Designing a small binder for a TusA family sulfurtransferase

This site poses a problem of mixed chemistry. A loop cysteine and proline sit beside helices that carry both oily and charged side chains, and a binder has to cover the former while making up for any water it strips from the latter. The target is a TusA family sulfurtransferase from the Terrabacteria group, and the binder is a helical protein of 93 residues. Every structure and binding effect here is computed; none is measured.

Target sequence: MSASVEELKAIATPVVVDARGVSCPGPILAAKKQIAGVTVGNVMEVLATDSGTLKDIPAWCRKMGHDFLGSFEEAGAIHLFLRKAK

Starting binder: SPEEGLSEEERERVVKRLIRRLIRKRLGVSDRVINKGADLFYNEFVDSKEEVIDFFRRPGSKEQLKELLIGLFEPYEDDPEARRLIEEVRRAQ

Co-folded model of the target and the binder:
């Protein structure tokens, strides 16, 4: 279930993974590396410019059992949000 | 879809076989790299043939695949075998 852009922007203190300018598979690998340090129930935000992330991040969330919350594009960047579920 | 009606275990086998074939086609690496890489790729990133094809269709897929395999093995580098697999991928043509 995807959150609205307004709901996504209202999330306080996500763990931010900045993968702008990084090609596939860099954004997924960066998220994978950082998610180990995220508290279950907390939100990670991935910043990206490679449009492949729009398929990759939700697929990874599905495989790992995390909740993909949604995404939006702003100022030339893709903002993808997920909640660590386990 | 050709995967419709398969058990999860049958689907896993079919999808992993495709991943192994595509890695072998792209890189001159050992069966150990191919088998372990396909297991991790499936376990972490894909569960259908369509998702596999989408990944491997991207431009520059050889170098992207090398980077992916190294990233998949890296968390296990306490094991000397994983370190050897990483070195093999780095050298691969």
């Amino acid at each position: 279930m995807s959150a609205s852009v307004e709901e996504l922007k209202a999330i306080a203190t996500p763990v931010v993974v900045d993968a702008r300018g990084v090609s596939c598979p860099g954004p997924i690998l960066a998220a994978k590396k950082q998610i180990a340090g995220v508290t279950v129930g907390n939100v990670m935000e991935v910043l990206a410019t490679d449009s492949g992330t729009l398929k990759d991040i939700p697929a990874w969330c599905r495989k790992m059992g995390h909740d993909f919350l949604g995404s939006f594009e702003e100022a030339g960047a893709i903002h993808l949000f997920l909640r660590k579920a386990k | 879809s050709p995967e419709e009606g398969l058990s999860e275990e049958e689907r896993e086998r079919v999808v992993k076989r495709l991943i192994r074939r595509l890695i072998r086609k792209r890189l001159g690496v050992s069966d150990r790299v191919i088998n372990k890489g396909a297991d991790l790729f499936y376990n972490e990133f894909v569960d259908s043939k369509e998702e596999v094809i989408d990944f491997f269709r991207r431009p520059g897929s050889k170098e992207q695949l090398k980077e992916l395999l190294i990233g998949l093995f890296e968390p296990y580098e306490d094991d000397p075998e994983a370190r050897r697999l990483i070195e093999e991928v780095r050298r691969a043509q």

Each design makes its swaps in the best design so far and is compared with it. Swaps are always in the binder, and residues belong to the binder unless marked as the target's.

Do G60K and Q64S together give a gain, a loss or no change in binding? Loop residue G60 has no steady contact, while Q64 in helix 4 lies against target C24 and P25 and hydrogen-bonds to the C24 backbone. Prediction: a large gain, and both swaps are kept. K60 grazes target C24, S64 grazes target C24 and P25, and E67 reaches target L29. A smaller residue at 64 may let the binder settle better, but neither swap can be credited alone.

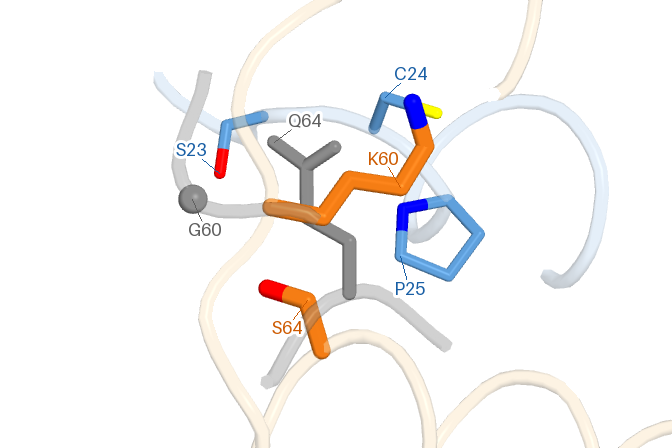
Q64S and G60K near target S23, C24 and P25, with old side chains gray, new ones orange and target residues blue. Dashes in these pictures mark polar contacts in a single prediction; the description keeps to bonds found in a majority of the models.

Should you prioritize N43Y with V46Y? N43 in helix 2 skims target K63, and loop residue V46 makes a backbone hydrogen bond to it. Prediction: no particular reason to, as binding is about the same. Y46 meets target A59 and hydrogen-bonds to target K55 and D56, while Y43 stays peripheral. The backbone bonds to target K63 and the D47 salt bridge to target R62 disappear, so gains and losses may cancel.

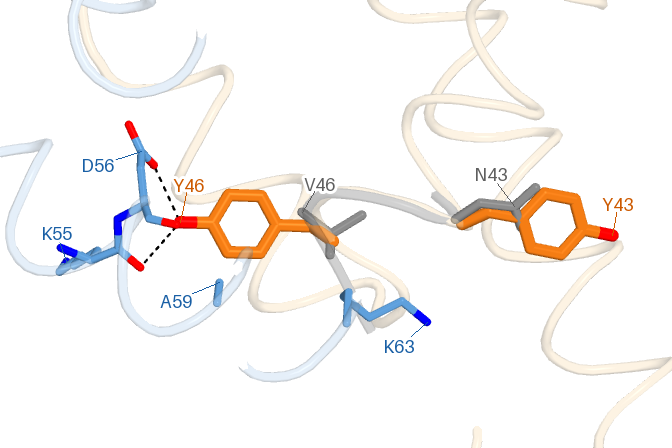
V46Y and N43Y with target K55, D56, A59 and K63.

What would you anticipate from S64R? The serine only brushes target C24 and P25. Prediction: a decline in binding. Arginine presses against both, but contacts shift elsewhere, with F45 leaving target W60 and F55 leaving target D56. A long side chain here probably pushes the binder into a poorer fit.

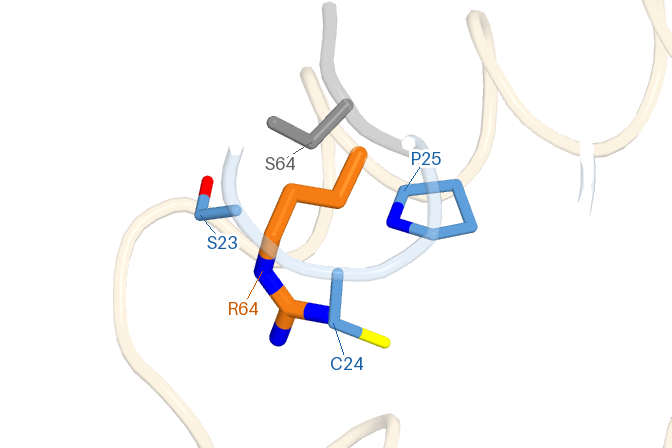
S64R beside target S23, C24 and P25.

Is F45Y with D47W a gain, a loss or neutral? F45 in helix 2 rests on target I28 and W60, and loop residue D47 forms salt bridges with target R62 and K63. Prediction: a large loss of binding. Y45 keeps the same partners, but W47 only grazes target A59. Losing both salt bridges is a likely cause, though the added hydroxyl at 45 may also cost something.

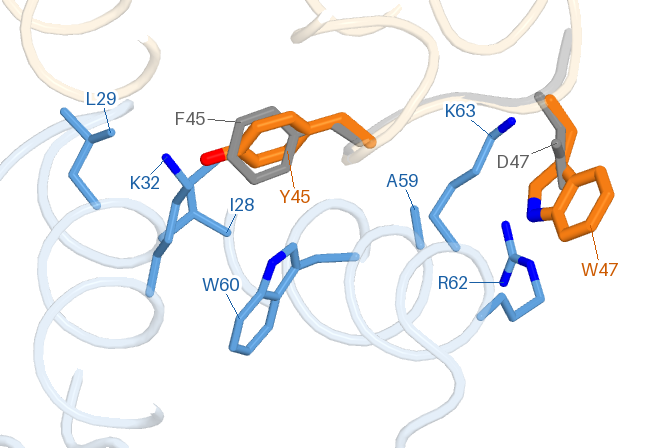
F45Y and D47W with target I28, L29, K32, A59, W60, R62 and K63.

Does P59L deserve priority? This loop proline has no steady contact with the target. Prediction: yes, binding rises, and L59 joins K60 and S64 in the best design so far. Leucine covers target C24 and P25, F55 extends to target P25 and I28, and R58 reaches target C24. The swap seems to complete a nonpolar cluster around the target loop.

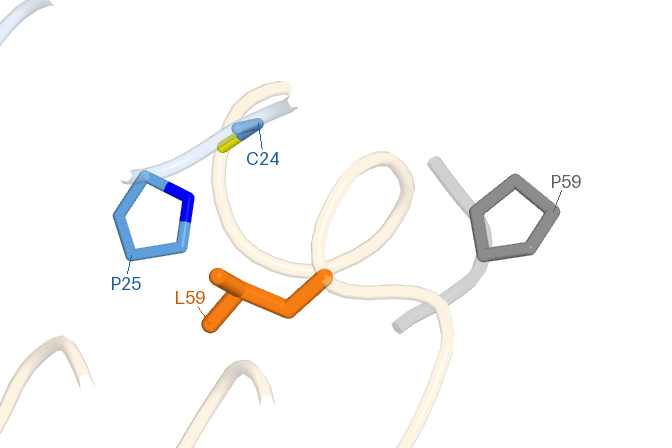
P59L at target C24 and P25, with the old binder laid onto the new pose.

If you try E67I, what do you expect? E67 in helix 4 leans on target P25. Prediction: essentially no change in binding. Isoleucine makes the same contact, which suggests that the carbon part of either side chain is enough.

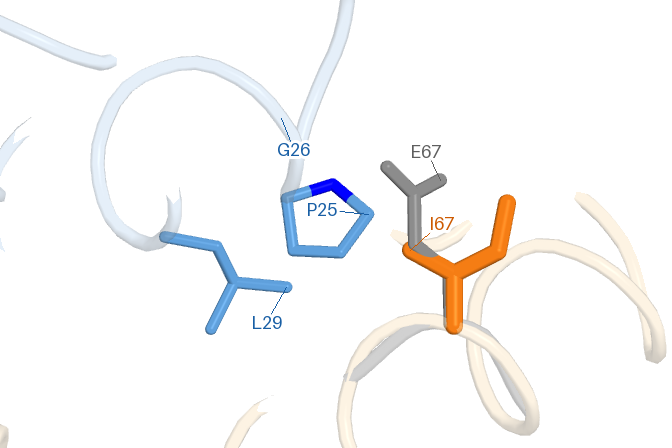
E67I near target P25, G26 and L29.

How would you label F55E with E67R: gain, loss or neutral? F55 in helix 3 spans target C24, P25, I28 and D56, and E67 touches target P25. Prediction: a large loss of binding. R67 still touches target P25, but E55 gives up the ring's contacts and puts a negative charge near target D56. Lost packing and repulsion plausibly add up, although the two swaps are not separated.

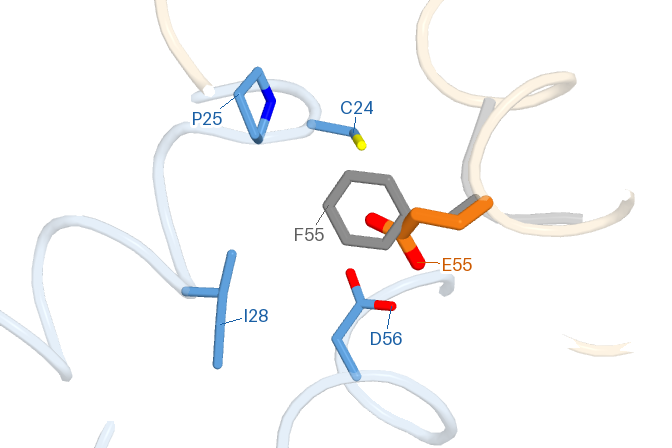
F55E with target C24, P25, I28 and D56.

Would you put R58Q with L68I high on your list to make? R58 in helix 3 lies along target C24 and G52 and forms a salt bridge with target D56; L68 in helix 4 meets target P25. Prediction: no, binding falls. Q58 keeps target C24 but offers target D56 only a neutral hydrogen bond. I68 adds target L29, while F55 and L59 lose some hold on the target loop. Either the missing charge or the loosened cluster could be responsible.

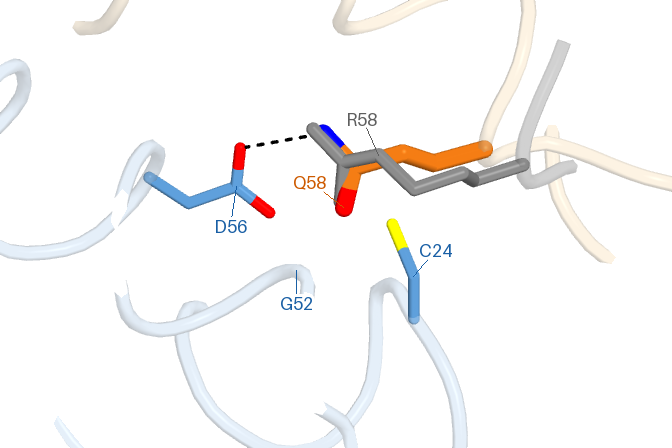
R58Q with target C24, G52 and D56.

What outcome do you anticipate for D47E with R58V? D47 pairs with target R62 and K63, and R58 with target D56. Prediction: a steep decline in binding. E47 keeps its charge yet hardly reaches its partners, and V58 retains only the contacts with target C24 and G52. Salt bridges are lost at both positions, which probably outweighs a few new contacts elsewhere.

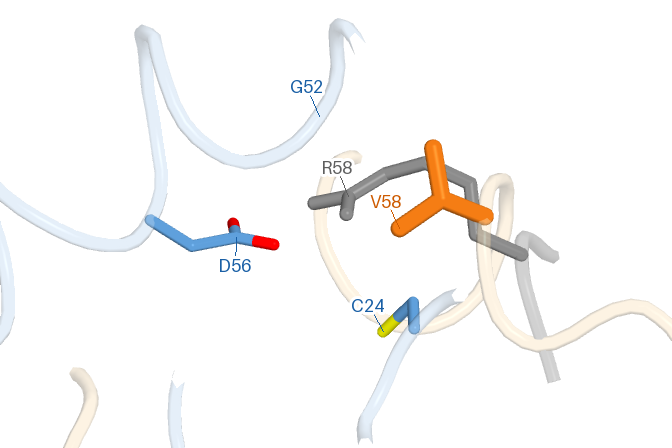
R58V with target C24, G52 and D56.

Is Y42E a gain, a loss or neutral? Y42 in helix 2 hydrogen-bonds to target K63 through the backbone. Prediction: neutral for binding. Glutamate keeps that bond and adds a salt bridge to the same lysine. The new pair may repay little more than the cost of taking its charges out of water.

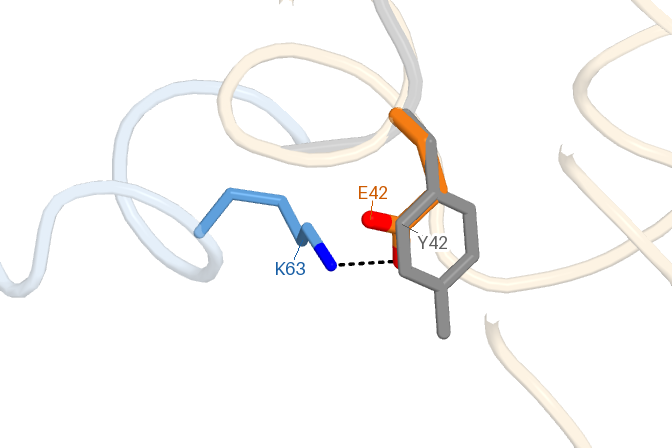
Y42E beside target K63.

Should E44S with F55N be a priority? E44 in helix 2 lies against target K32 and M64 and forms a salt bridge with K32, while F55 covers target C24, P25, I28 and D56. Prediction: no, binding falls. S44 makes only glancing contacts, and N55 just brushes target D56. Both replacements look too small and polar to maintain the packing, and their shares of the loss are unknown.

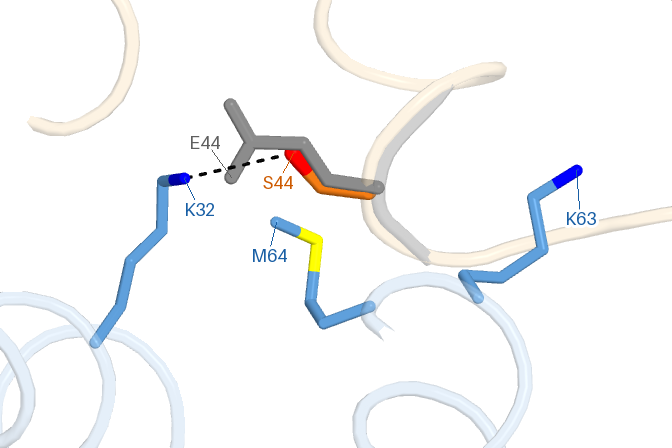
E44S with target K32, K63 and M64.

What would you expect from F55G alone? The ring again starts against target C24, P25, I28 and D56. Prediction: a decline in binding. Glycine makes no steady contact, and this single swap shows that the phenylalanine matters in the model. Its nonpolar bulk is the likely reason, since glutamate and asparagine also lose its packing, though glycine may weaken the helix too.

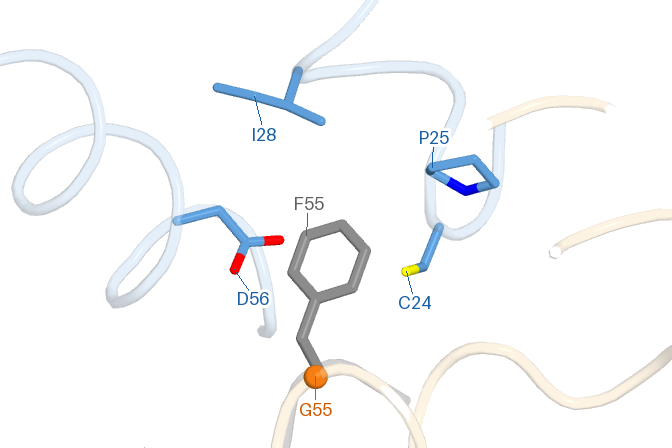
F55G with target C24, P25, I28 and D56.

Gain, loss or neutral for G28I? This loop glycine has no steady contact with the target. Prediction: neutral for binding. Isoleucine makes none either, presumably because it is too far away, and a new contact between F45 and target K32 brings no evident benefit.

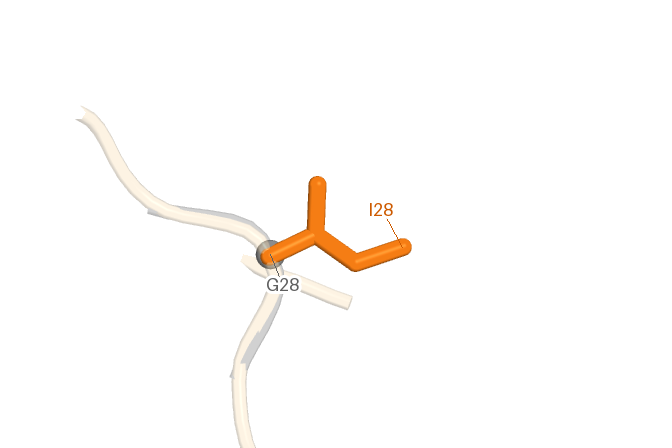
G28I, with no target residue close enough to draw.

Is L59F with L68F worth prioritizing? L59 covers target C24 and P25, and L68 also meets target P25. Prediction: no, binding falls. Both rings keep those contacts and F68 adds target L29, but F55 loses target P25 and I28. Together the larger side chains seem to crowd out a useful neighbor.

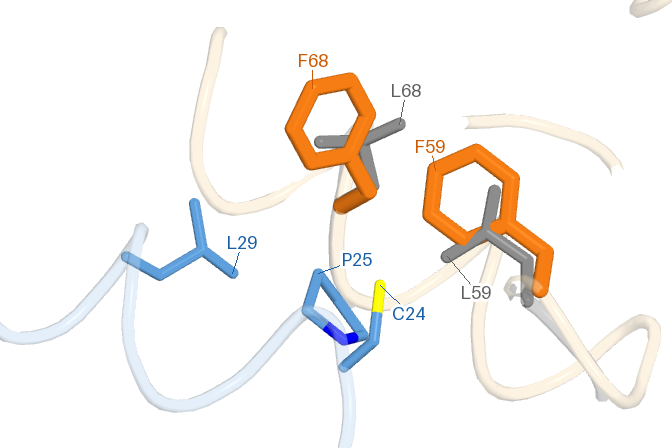
L59F and L68F with target C24, P25 and L29.

If you make P75E, what happens to binding? This loop proline only skims target K32. Prediction: essentially no change. Glutamate forms a salt bridge with that lysine, but such pairs at the edge of an interface compete with water and may add little.

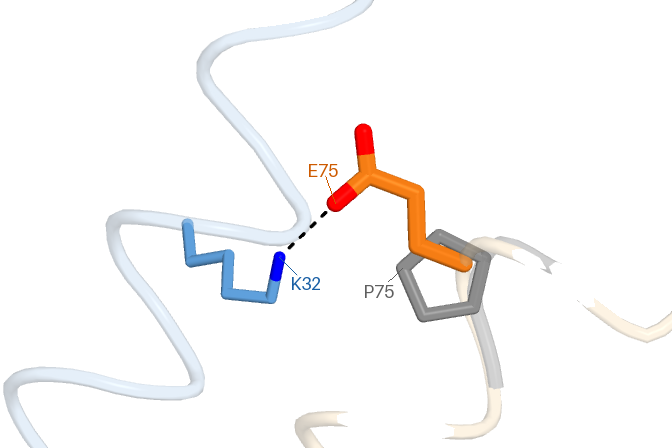
P75E beside target K32.

Would you call L59G a gain, a loss or neutral? The leucine sits against target C24 and P25. Prediction: a loss of binding. Glycine merely grazes target C24. Taken with the proline and phenylalanine versions, this suggests that leucine is large enough to cover the target loop without crowding it.

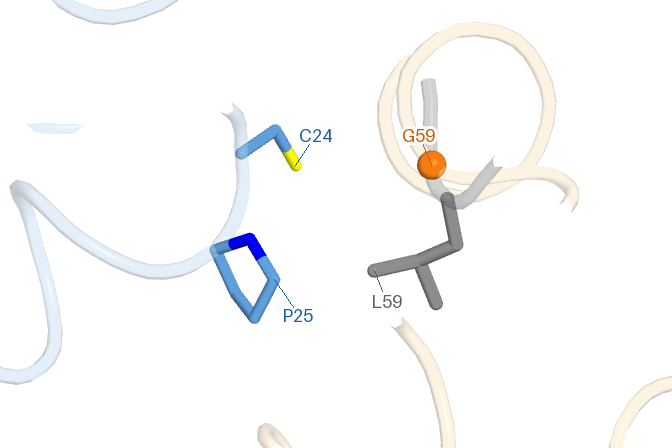
L59G at target C24 and P25.

Should you favor E67T when choosing what to make? E67 rests against target P25. Prediction: no particular reason to, as binding is about the same. Threonine keeps the contact, as isoleucine and arginine do, so it appears to need no special chemistry.

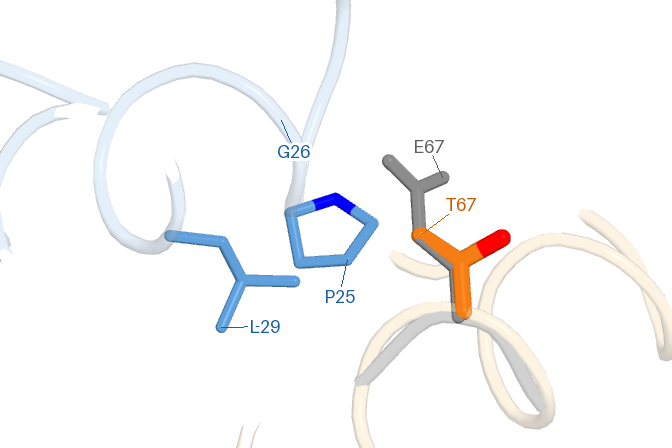
E67T near target P25, G26 and L29.

What do you anticipate from R58L? The arginine lines target C24 and G52 and pairs with target D56. Prediction: a decline in binding. Leucine preserves the first two contacts but loses the salt bridge, and F55 slips off target P25. The glutamine and valine designs also lack that bridge and also decline, so the positive charge probably matters.

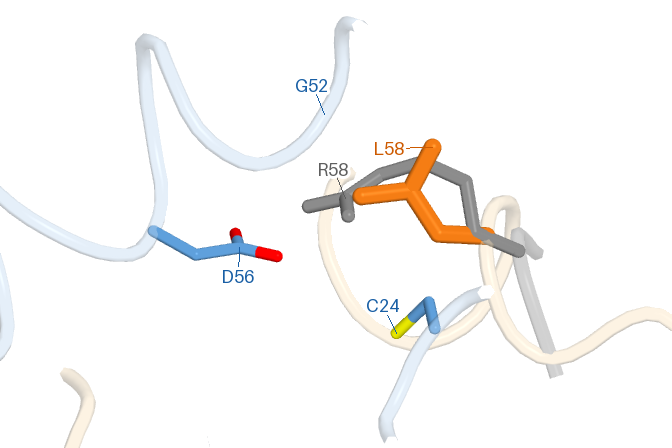
R58L with target C24, G52 and D56.

Do G28L and R84E amount to a gain, a loss or no change? Neither G28 in its loop nor R84 in helix 5 has a steady target contact. Prediction: essentially no change in binding. The new residues also stay clear of the target, which likely explains the result.

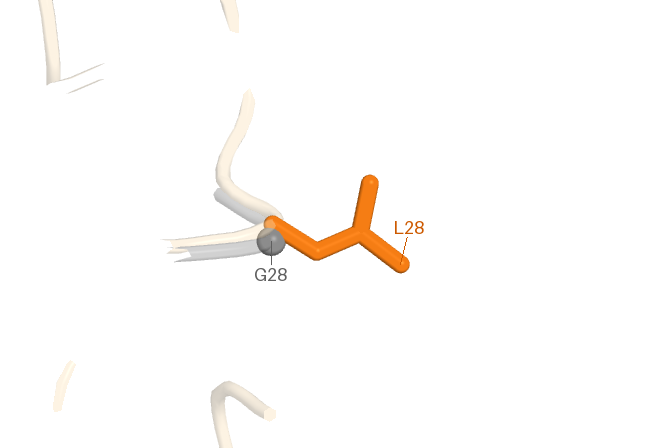
G28L, with no target residue close enough to draw.

The best design overall carries P59L, G60K and Q64S. It is predicted to bind far better than the starting binder, and its interface is modelled with confidence.

Final binder: SPEEGLSEEERERVVKRLIRRLIRKRLGVSDRVINKGADLFYNEFVDSKEEVIDFFRRLKSKESLKELLIGLFEPYEDDPEARRLIEEVRRAQ

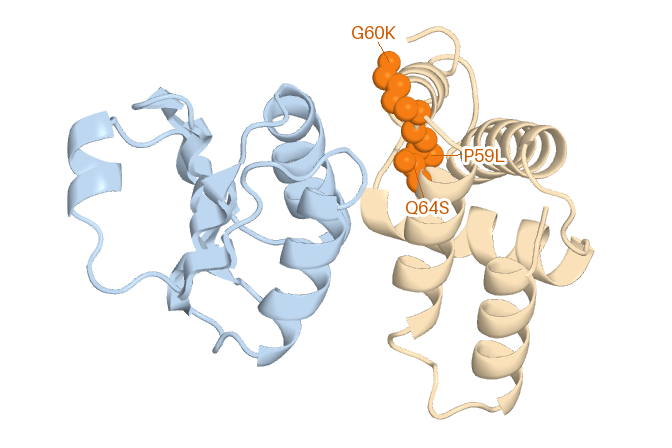
The final complex, with the target pale blue, the binder pale orange and side chains that differ from the start as orange spheres.

The predictions favor a close-fitting nonpolar cover over target C24, P25 and I28, with phenylalanine at binder position 55 and leucine at 59, flanked by L68. They favor a small serine over arginine at 64, accompanied by K60, whose own contribution is unresolved. F45 against target I28 and W60 extends the nonpolar surface.

Around this cover, the predictions favor arginine at 58 for target D56. Aspartate at 47 for target R62 and K63, and glutamate at 44 for target K32, also look worth keeping, though they and F45 are changed only alongside other swaps. Positions 28, 42, 67, 75 and 84 show some tolerance, and extra salt bridges at the rim bring no predicted gain. The changes to avoid, on these predictions, are shrinking 55 or 59, putting a negative charge at 55, removing the charge at 58, and crowding the target loop with bulkier side chains.